The target is a putative pre-16S rRNA nuclease from Bacteriovoracales.

Target sequence: MLDFSTYKRFKTFENKTILAIDFGFKVIGTAFFKPGVDPFPYMGQKIIFKSQLETIETIKQIVADESVDILVLGIPYFIDGSESETTKLIKHFGEHLKSSFKTLEFFEQDETLTTKSAKERMQNSPQFNFKIDFTQIDCLAAVIILEDFIRS

Starting minibinder sequence: MTKLEKAEAEYKGLAEIRRAFNKLFREERREDPDMSEERRKMQDDILMYYFNLLYPVKMKILKLRRQARLRREGLGEGENQ

Folding the sequences together gives this model.
């Protein structure tokens, strides 16, 4: 049973809509949380990756539709904290995101083991034992990124 | 009320109820750290019940907002072409 209300970032961003992004080269996962309004973070829509620019355009539509205030981009590192080629590509995407959304607050969140954690949570979490639309399962990693962001 | 406004009101009401239960159950667990597994499961089942009600309503809201934007921009009318 999670209670995010005790964390500093929950209080700091109360009533602001947070969009977390799990960048993938085939599928991009999204998740939302509005602290104080949403009772839990929830999976958003997945985005089929075609190009970074097309992806940013889709994110612009989501930001407008959901009145997003804060963007959180997951960044995978090597376990020792050093950058992989994937790290560099995703950070480059992050630069385009930041420049495209200058009025939003932008954060990077370490997601180095998030995919493994997402699979383990799906297998072991009661919230994923019910009939949830399986087309949204790809967004579980984005939920974890958002939760870790709030706990940070 | 529009479909979107009705869905938003439904979400707000259910969310308030779930938050109230979560607050109550956290208080109960703090006051009884030796709470039985049966009681803990009952609390978790109640929270999961509301999660299952809330999640589809939120997905409907996301869809309705996207559709409303497309109609304002004329894009929804062109999708059948």
């Amino acid at each position: 049973m999670l209670d995010f209300s005790t964390y500093k970032r929950f209080k700091t961003f109360e009533n602001k809509t947070i969009l977390a992004i799990d960048f993938g080269f085939k599928v991009i996962g999204t998740a939302f949380f509005k602290p104080g309004v949403d009772p839990f973070p929830y999976m958003g829509q997945k985005i089929i990756f075609k190009s970074q620019l097309e992806t940013i355009e889709t994110i612009k539509q989501i930001v407008a539709d959901e009145s997003v205030d804060i963007l959180v981009l997951g960044i995978p590192y090597f376990i020792d904290g050093s950058e992989s080629e994937t790290t560099k590509l995703i950070k480059h995407f992050g630069e385009h995101l930041k420049s495209s959304f200058k009025t939003l607050e932008f954060f990077e969140q370490d997601e180095t083991l998030t995919t493994k954690s997402a699979k383990e949570r799906m297998q072991n979490s009661p919230q994923f034992n019910f009939k949830i639309d399986f087309t949204q399962i790809d967004c579980l990693a984005a939920v974890i990124i958002l939760e870790d962001f709030i706990r940070s | 009320m529009t479909k979107l406004e009705k869905a938003e009101a439904e979400y707000k009401g259910l969310a308030e109820i779930r938050r109230a239960f979560n607050k109550l159950f956290r208080e109960e667990r703090r006051e009884d750290p030796d709470m039985s597994e049966e009681r803990r499961k009952m609390q978790d089942d109640i929270l999961m019940y509301y999660f299952n009600l809330l999640y589809p309503v939120k997905m409907k809201i996301l869809k309705l907002r996207r559709q409303a934007r497309l109609r304002r921009e004329g894009l929804g009318e062109g999708e059948n072409q």

All structures and changes in binding described here are computational predictions, and none has been checked by experiment.

## Design 1: Y11H

Y11H, in the binder's first helix, gives a much poorer predicted binder than the starting design, which serves as the reference. Y11 hydrogen bonds to target D38, whereas the histidine variant cannot be placed reliably on the target. The shorter side chain probably fails to reach the carboxylate that the tyrosine hydroxyl engages.

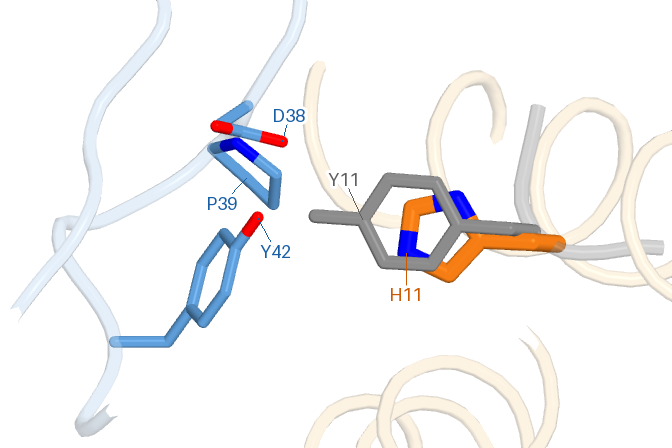
Y11H laid onto the reference pose, with the old side chain in gray, the new one in orange and target D38, P39 and Y42 in blue. The close-ups each come from a single predicted structure, whose polar contacts are dashed; some don't hold up in repeat predictions, and the text doesn't count them.

## Design 2: R26H

With R26H in helix 1, the design is a poorer predicted binder than the reference. R26 lies against target M1 and forms a salt bridge with target D3. Histidine contacts target M1, L2 and D3 but makes no salt bridge, and binder N22 loses its contact with target M1. A mostly neutral ring is likely a weaker partner for the aspartate.

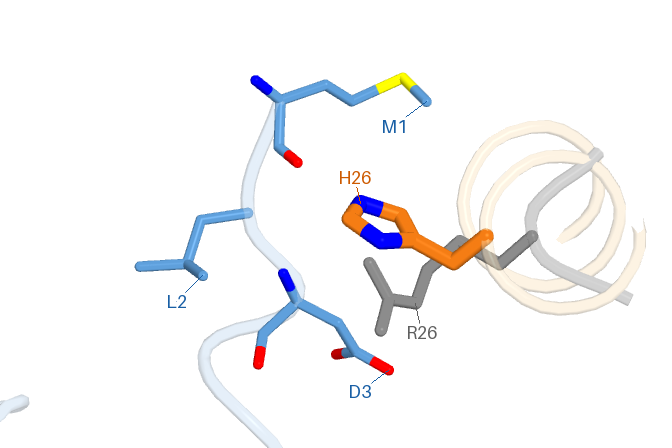
R26H beside target M1, L2 and D3.

## Design 3: N22Q and F51H

Combining N22Q in helix 1 with F51H in helix 2 yields a better predicted binder, which becomes the reference. Where N22 touches target M1, the longer glutamine hydrogen bonds to the backbone of target L2 and rests against D3. H51 keeps the phenylalanine's contact with target F40 and exchanges target Q127 for M1. Binder R26 gains a hydrogen bond to target S5, while it and binder R29 lose contact with M1. The new hydrogen bonds may account for the gain, but this design does not separate the substitutions.

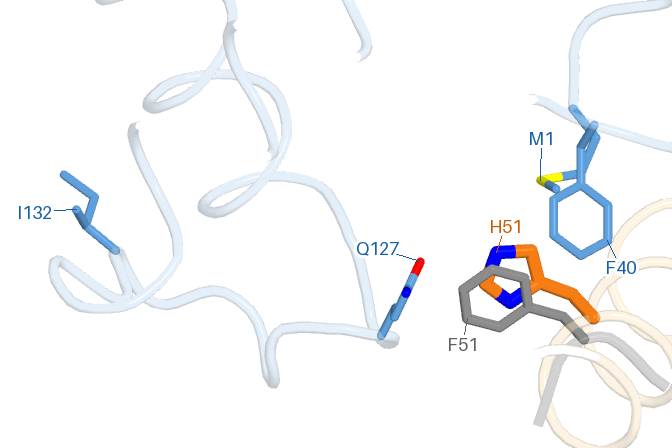
F51H with target M1, F40, Q127 and I132.

## Design 4: K58Y

The helix 2 substitution K58Y makes a far poorer predicted binder and is discarded. K58 forms a salt bridge with target D38 and also lies along target Y42, to which it hydrogen bonds. No dependable complex is obtained with tyrosine, which lacks the positive charge and may be too bulky for the space a flexible lysine occupies.

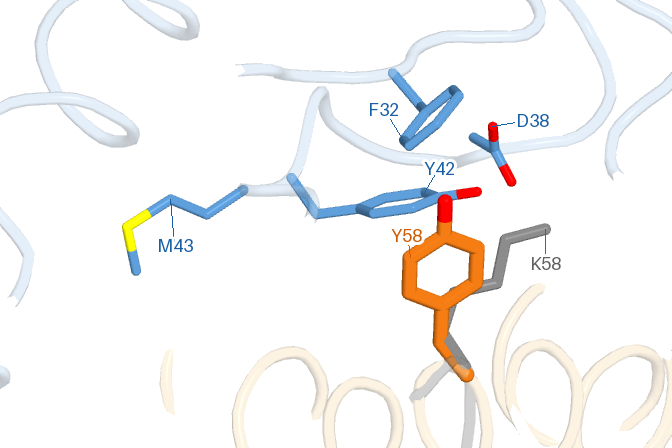
K58Y laid onto the reference pose, with target F32, D38, Y42 and M43.

## Design 5: R66Y

R66Y, further along helix 2, is a much poorer predicted binder than the reference. Binder R66 only grazes target D65, yet the variant's binding mode is uncertain. The direct contacts do not explain so large an effect, although losing a positive charge near an acidic part of the target could contribute.

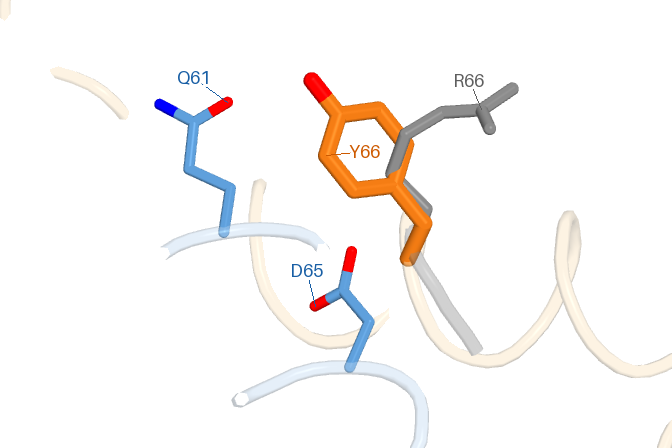
Binder R66Y laid onto the reference pose, near target Q61 and D65.

## Design 6: R65N

A poorer predicted binder results from R65N in helix 2, and the reference is unchanged. Binder R65 forms a salt bridge with target E66, while the short, neutral asparagine makes only marginal contact with target D65 and E66. Binder H51 also loses target M1, and binder Y55 loses target F40. The missing charge pair is the simplest explanation.

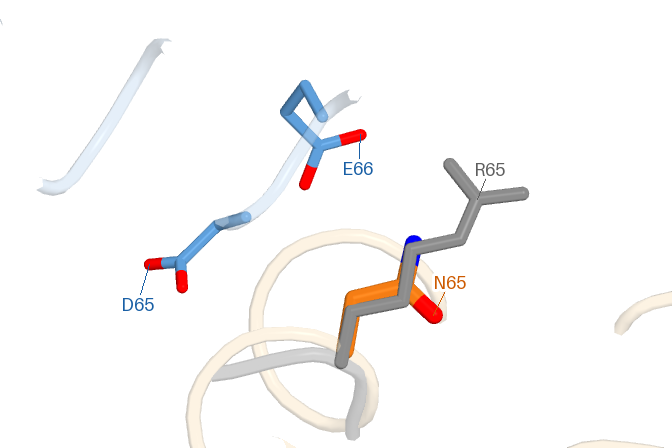
Binder R65N opposite target D65 and E66.

## Design 7: H51K

Introducing H51K in helix 2 produces a far poorer predicted binder, so H51 stays. The histidine sits against the nonpolar side chains of target M1 and F40, and with lysine the complex is no longer modelled with confidence. Since both phenylalanine and histidine are accommodated here, the site appears to prefer a flat ring to a flexible, charged chain.

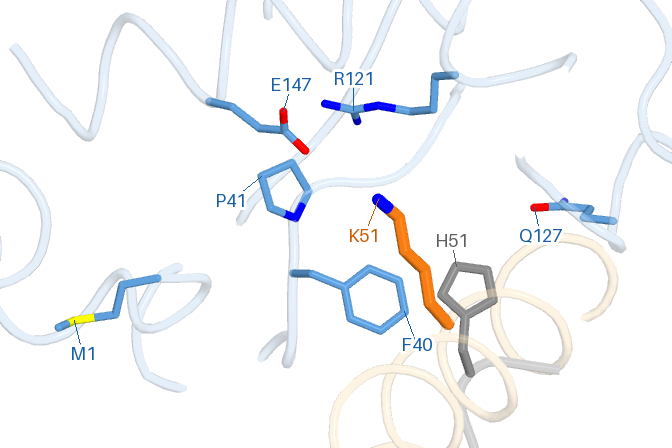
H51K with target M1, F40, P41, R121, Q127 and E147.

## Design 8: R65I

The design carrying R65I in helix 2 is a much poorer predicted binder than the reference. Isoleucine cannot replace the arginine's salt bridge with target E66, and no trustworthy pose emerges. It fares worse than asparagine, perhaps because a wholly nonpolar side chain offers nothing to the neighbouring carboxylates.

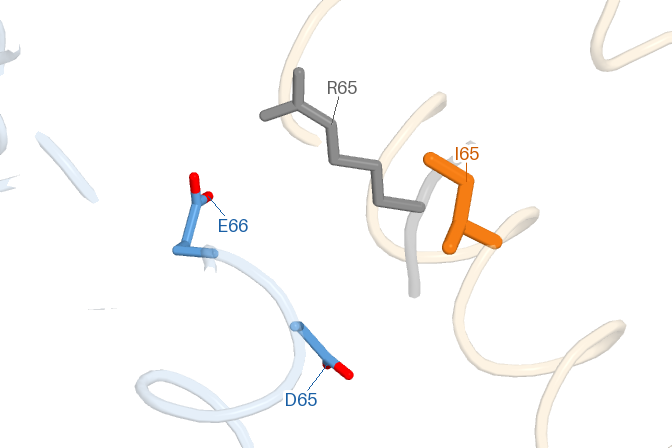
Binder R65I with target D65 and E66.

## Design 9: R19F

R19F in helix 1 gives a much better predicted binder and is carried into the new reference. R19 hydrogen bonds to the backbone of target V37 and touches P39. Phenylalanine gives up that bond but lies along the target loop formed by G36, V37, D38 and P39, suggesting that broad packing suits this loop better than a polar contact.

Nearby contacts also rearrange. Binder R18 takes over hydrogen bonding to the target L2 backbone from Q22, which now bonds to target D3, and binder D44 meets target L2. Binder H51 and Y55 lose their contacts with target M1 and F40, respectively.

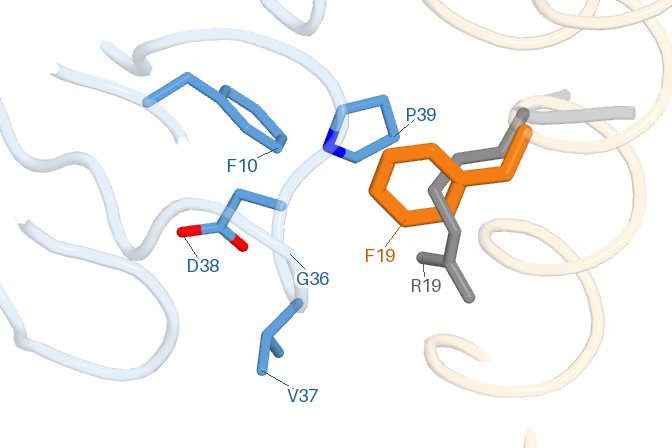
R19F with target F10, G36, V37, D38 and P39.

## Design 10: R69E

With R69E, late in helix 2, the design is a far poorer predicted binder and is not kept. R69 lies against target Q61 and forms a salt bridge with target D65. The glutamate variant has no well-defined placement, plausibly because reversing the charge turns attraction to the aspartate into repulsion.

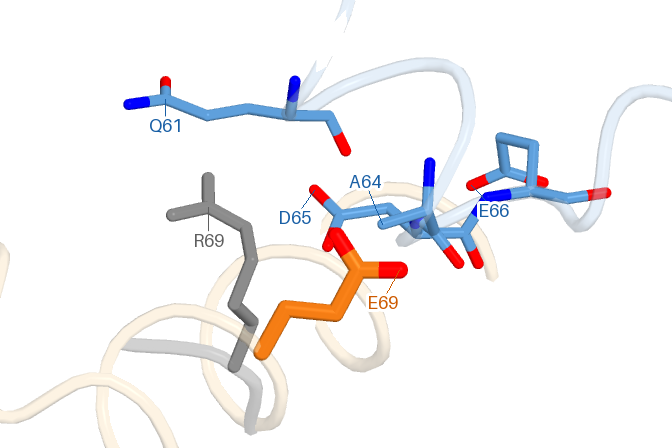
R69E laid onto the reference pose, with target Q61, A64, D65 and E66.

## Design 11: R65T

Relative to the reference, R65T in helix 2 is a poorer predicted binder. Threonine merely brushes target D65 and E66, and the salt bridge to E66 disappears. Binder Y11 loses its hydrogen bond and packing with target Y42, and binder L62 shifts from target F32 to Y42. Like asparagine, threonine seems to lack the reach and charge this position needs.

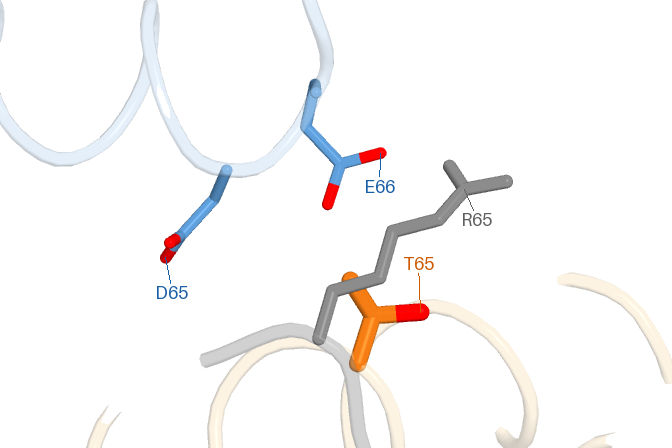
Binder R65T beside target D65 and E66.

## Design 12: Q22Y and R65T

Pairing Q22Y in helix 1 with R65T in helix 2 makes a much poorer predicted binder, and neither is retained. In the reference, Q22 hydrogen bonds to target D3 and binder R65 pairs with target E66; the variant's contacts cannot be assigned reliably. Because R65T alone costs less, Q22Y probably adds to the damage, at least in this combination. A large ring may fit badly against the target's N-terminal segment.

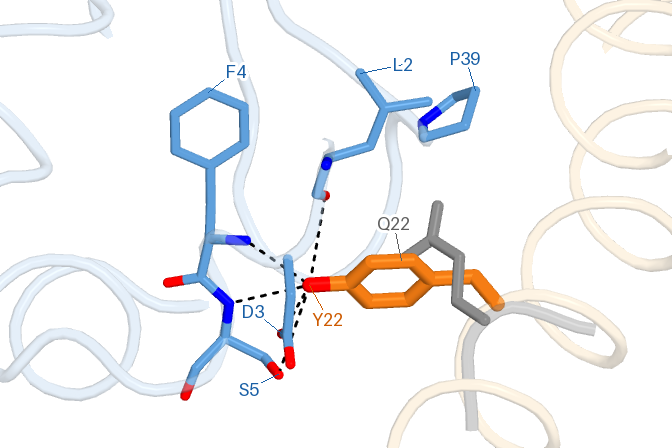
Q22Y with target L2, D3, F4, S5 and P39.

## Design 13: L62F

L62F in helix 2 is a better predicted binder and becomes the reference. Leucine contacts target F32 and E66, and phenylalanine keeps these while also reaching target Y42. The larger ring likely fills the space beside the target's aromatic residues more completely. Elsewhere, binder R29 and L47 gain contact with target M1 and binder Y55 with target F40, while binder D44 leaves target L2.

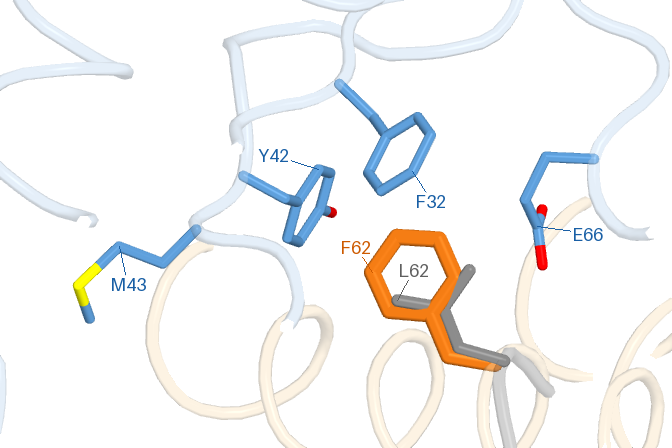
L62F with target F32, Y42, M43 and E66.

## Design 14: H51F

H51F, which restores the starting residue in helix 2, gives a predicted binder about as good as the reference, and H51 is kept. Both rings rest on target F40. Phenylalanine also touches target L2, and binder Y55 picks up target Q127, without evident benefit. This suggests that the gain in design 3 owes more to N22Q, although the surrounding sequence has since changed.

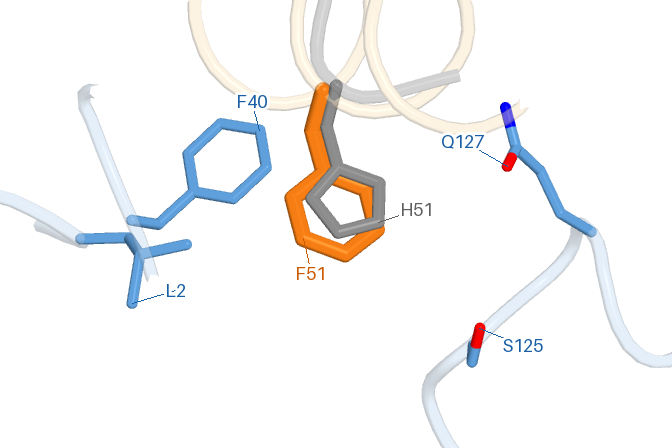
H51F with target L2, F40, S125 and Q127.

## Design 15: A15P and R26K

Together, the helix 1 substitutions A15P and R26K yield a far poorer predicted binder and are dropped. A15 scarcely reaches target V37 and P39, whereas proline sits against P39. K26 preserves the salt bridge with target D3 but lacks the arginine's hydrogen bond to target S5 and contact with T6. The hydrogen bond to the target L2 backbone passes from binder R18 to Q22, which no longer lies against D3, and binder F25 meets target M1. Proline may distort the helix, and lysine cannot match arginine's spread of hydrogen bond donors, but their contributions cannot be separated.

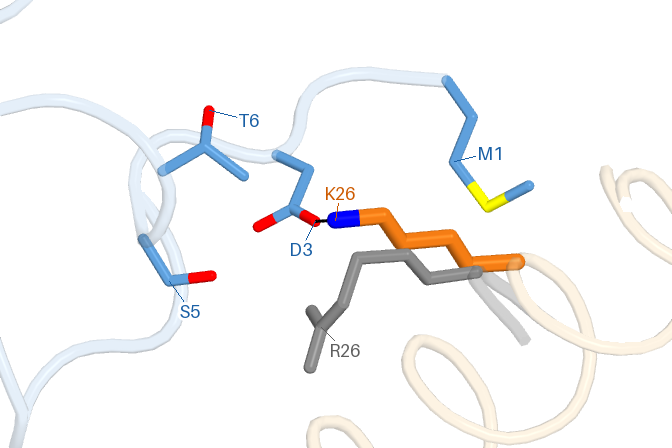
R26K with target M1, D3, S5 and T6.

## Design 16: R69Y

R69Y in helix 2 is a much poorer predicted binder than the reference. It removes the arginine that contacts target Q61 and forms a salt bridge with target D65, leaving the pose unresolved. As a neutral ring and a glutamate both fare badly here, loss of the salt bridge may be enough, even without charge repulsion.

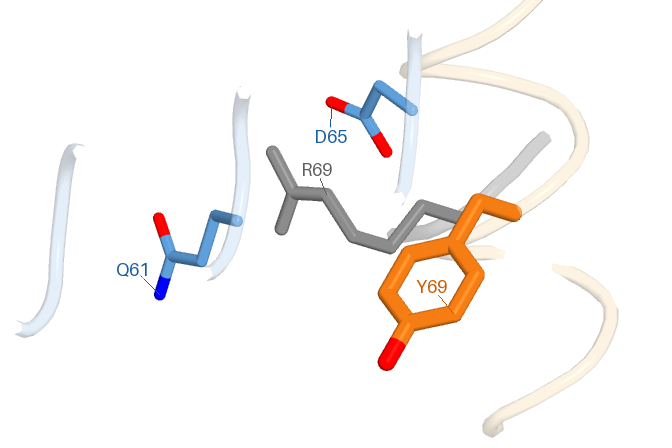
R69Y laid onto the reference pose, with target Q61 and D65.

## Final design

The best design is design 13, which carries R19F, N22Q, F51H and L62F. It is a much better predicted binder than the starting design, and its interface is modelled with confidence.

Final sequence: MTKLEKAEAEYKGLAEIRFAFQKLFREERREDPDMSEERRKMQDDILMYYHNLLYPVKMKIFKLRRQARLRREGLGEGENQ

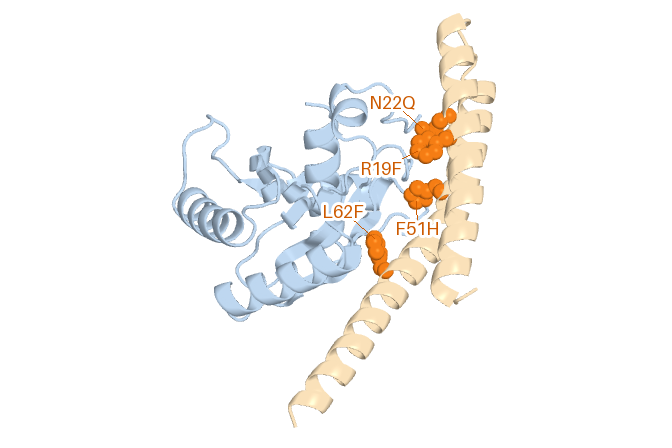
The whole final complex, with the target in pale blue, the binder in pale orange and the side chains that differ from the start as orange spheres.

## What the predictions favor

The predictions favor aromatic packing across the middle of the interface. Binder F19 covers the target loop from G36 to P39, and binder F62 meets target F32 and Y42. Binder position 51 takes histidine or phenylalanine against target F40. Binder L54, Y55 and M59 extend this surface over target F40, Y42 and M43, though they are untested.

They also favor long, positive side chains opposite the target's acidic residues: binder R26 with target D3, binder K58 with target D38, binder R65 with target E66, and binder R69 with target D65. Hydrogen bonding groups with enough reach complete the interface, with binder Y11 engaging target D38 and Y42, and binder R18 and Q22 engaging the target's N-terminal segment.

The computed outcomes argue against neutralizing or reversing those charges, shortening Y11 to histidine, or placing lysine at binder position 51. Aromatic rings do not help everywhere: tyrosine is disfavored at binder positions 58, 66 and 69, and probably at 22. Proline within helix 1 also warrants caution, although it is tested only alongside another substitution.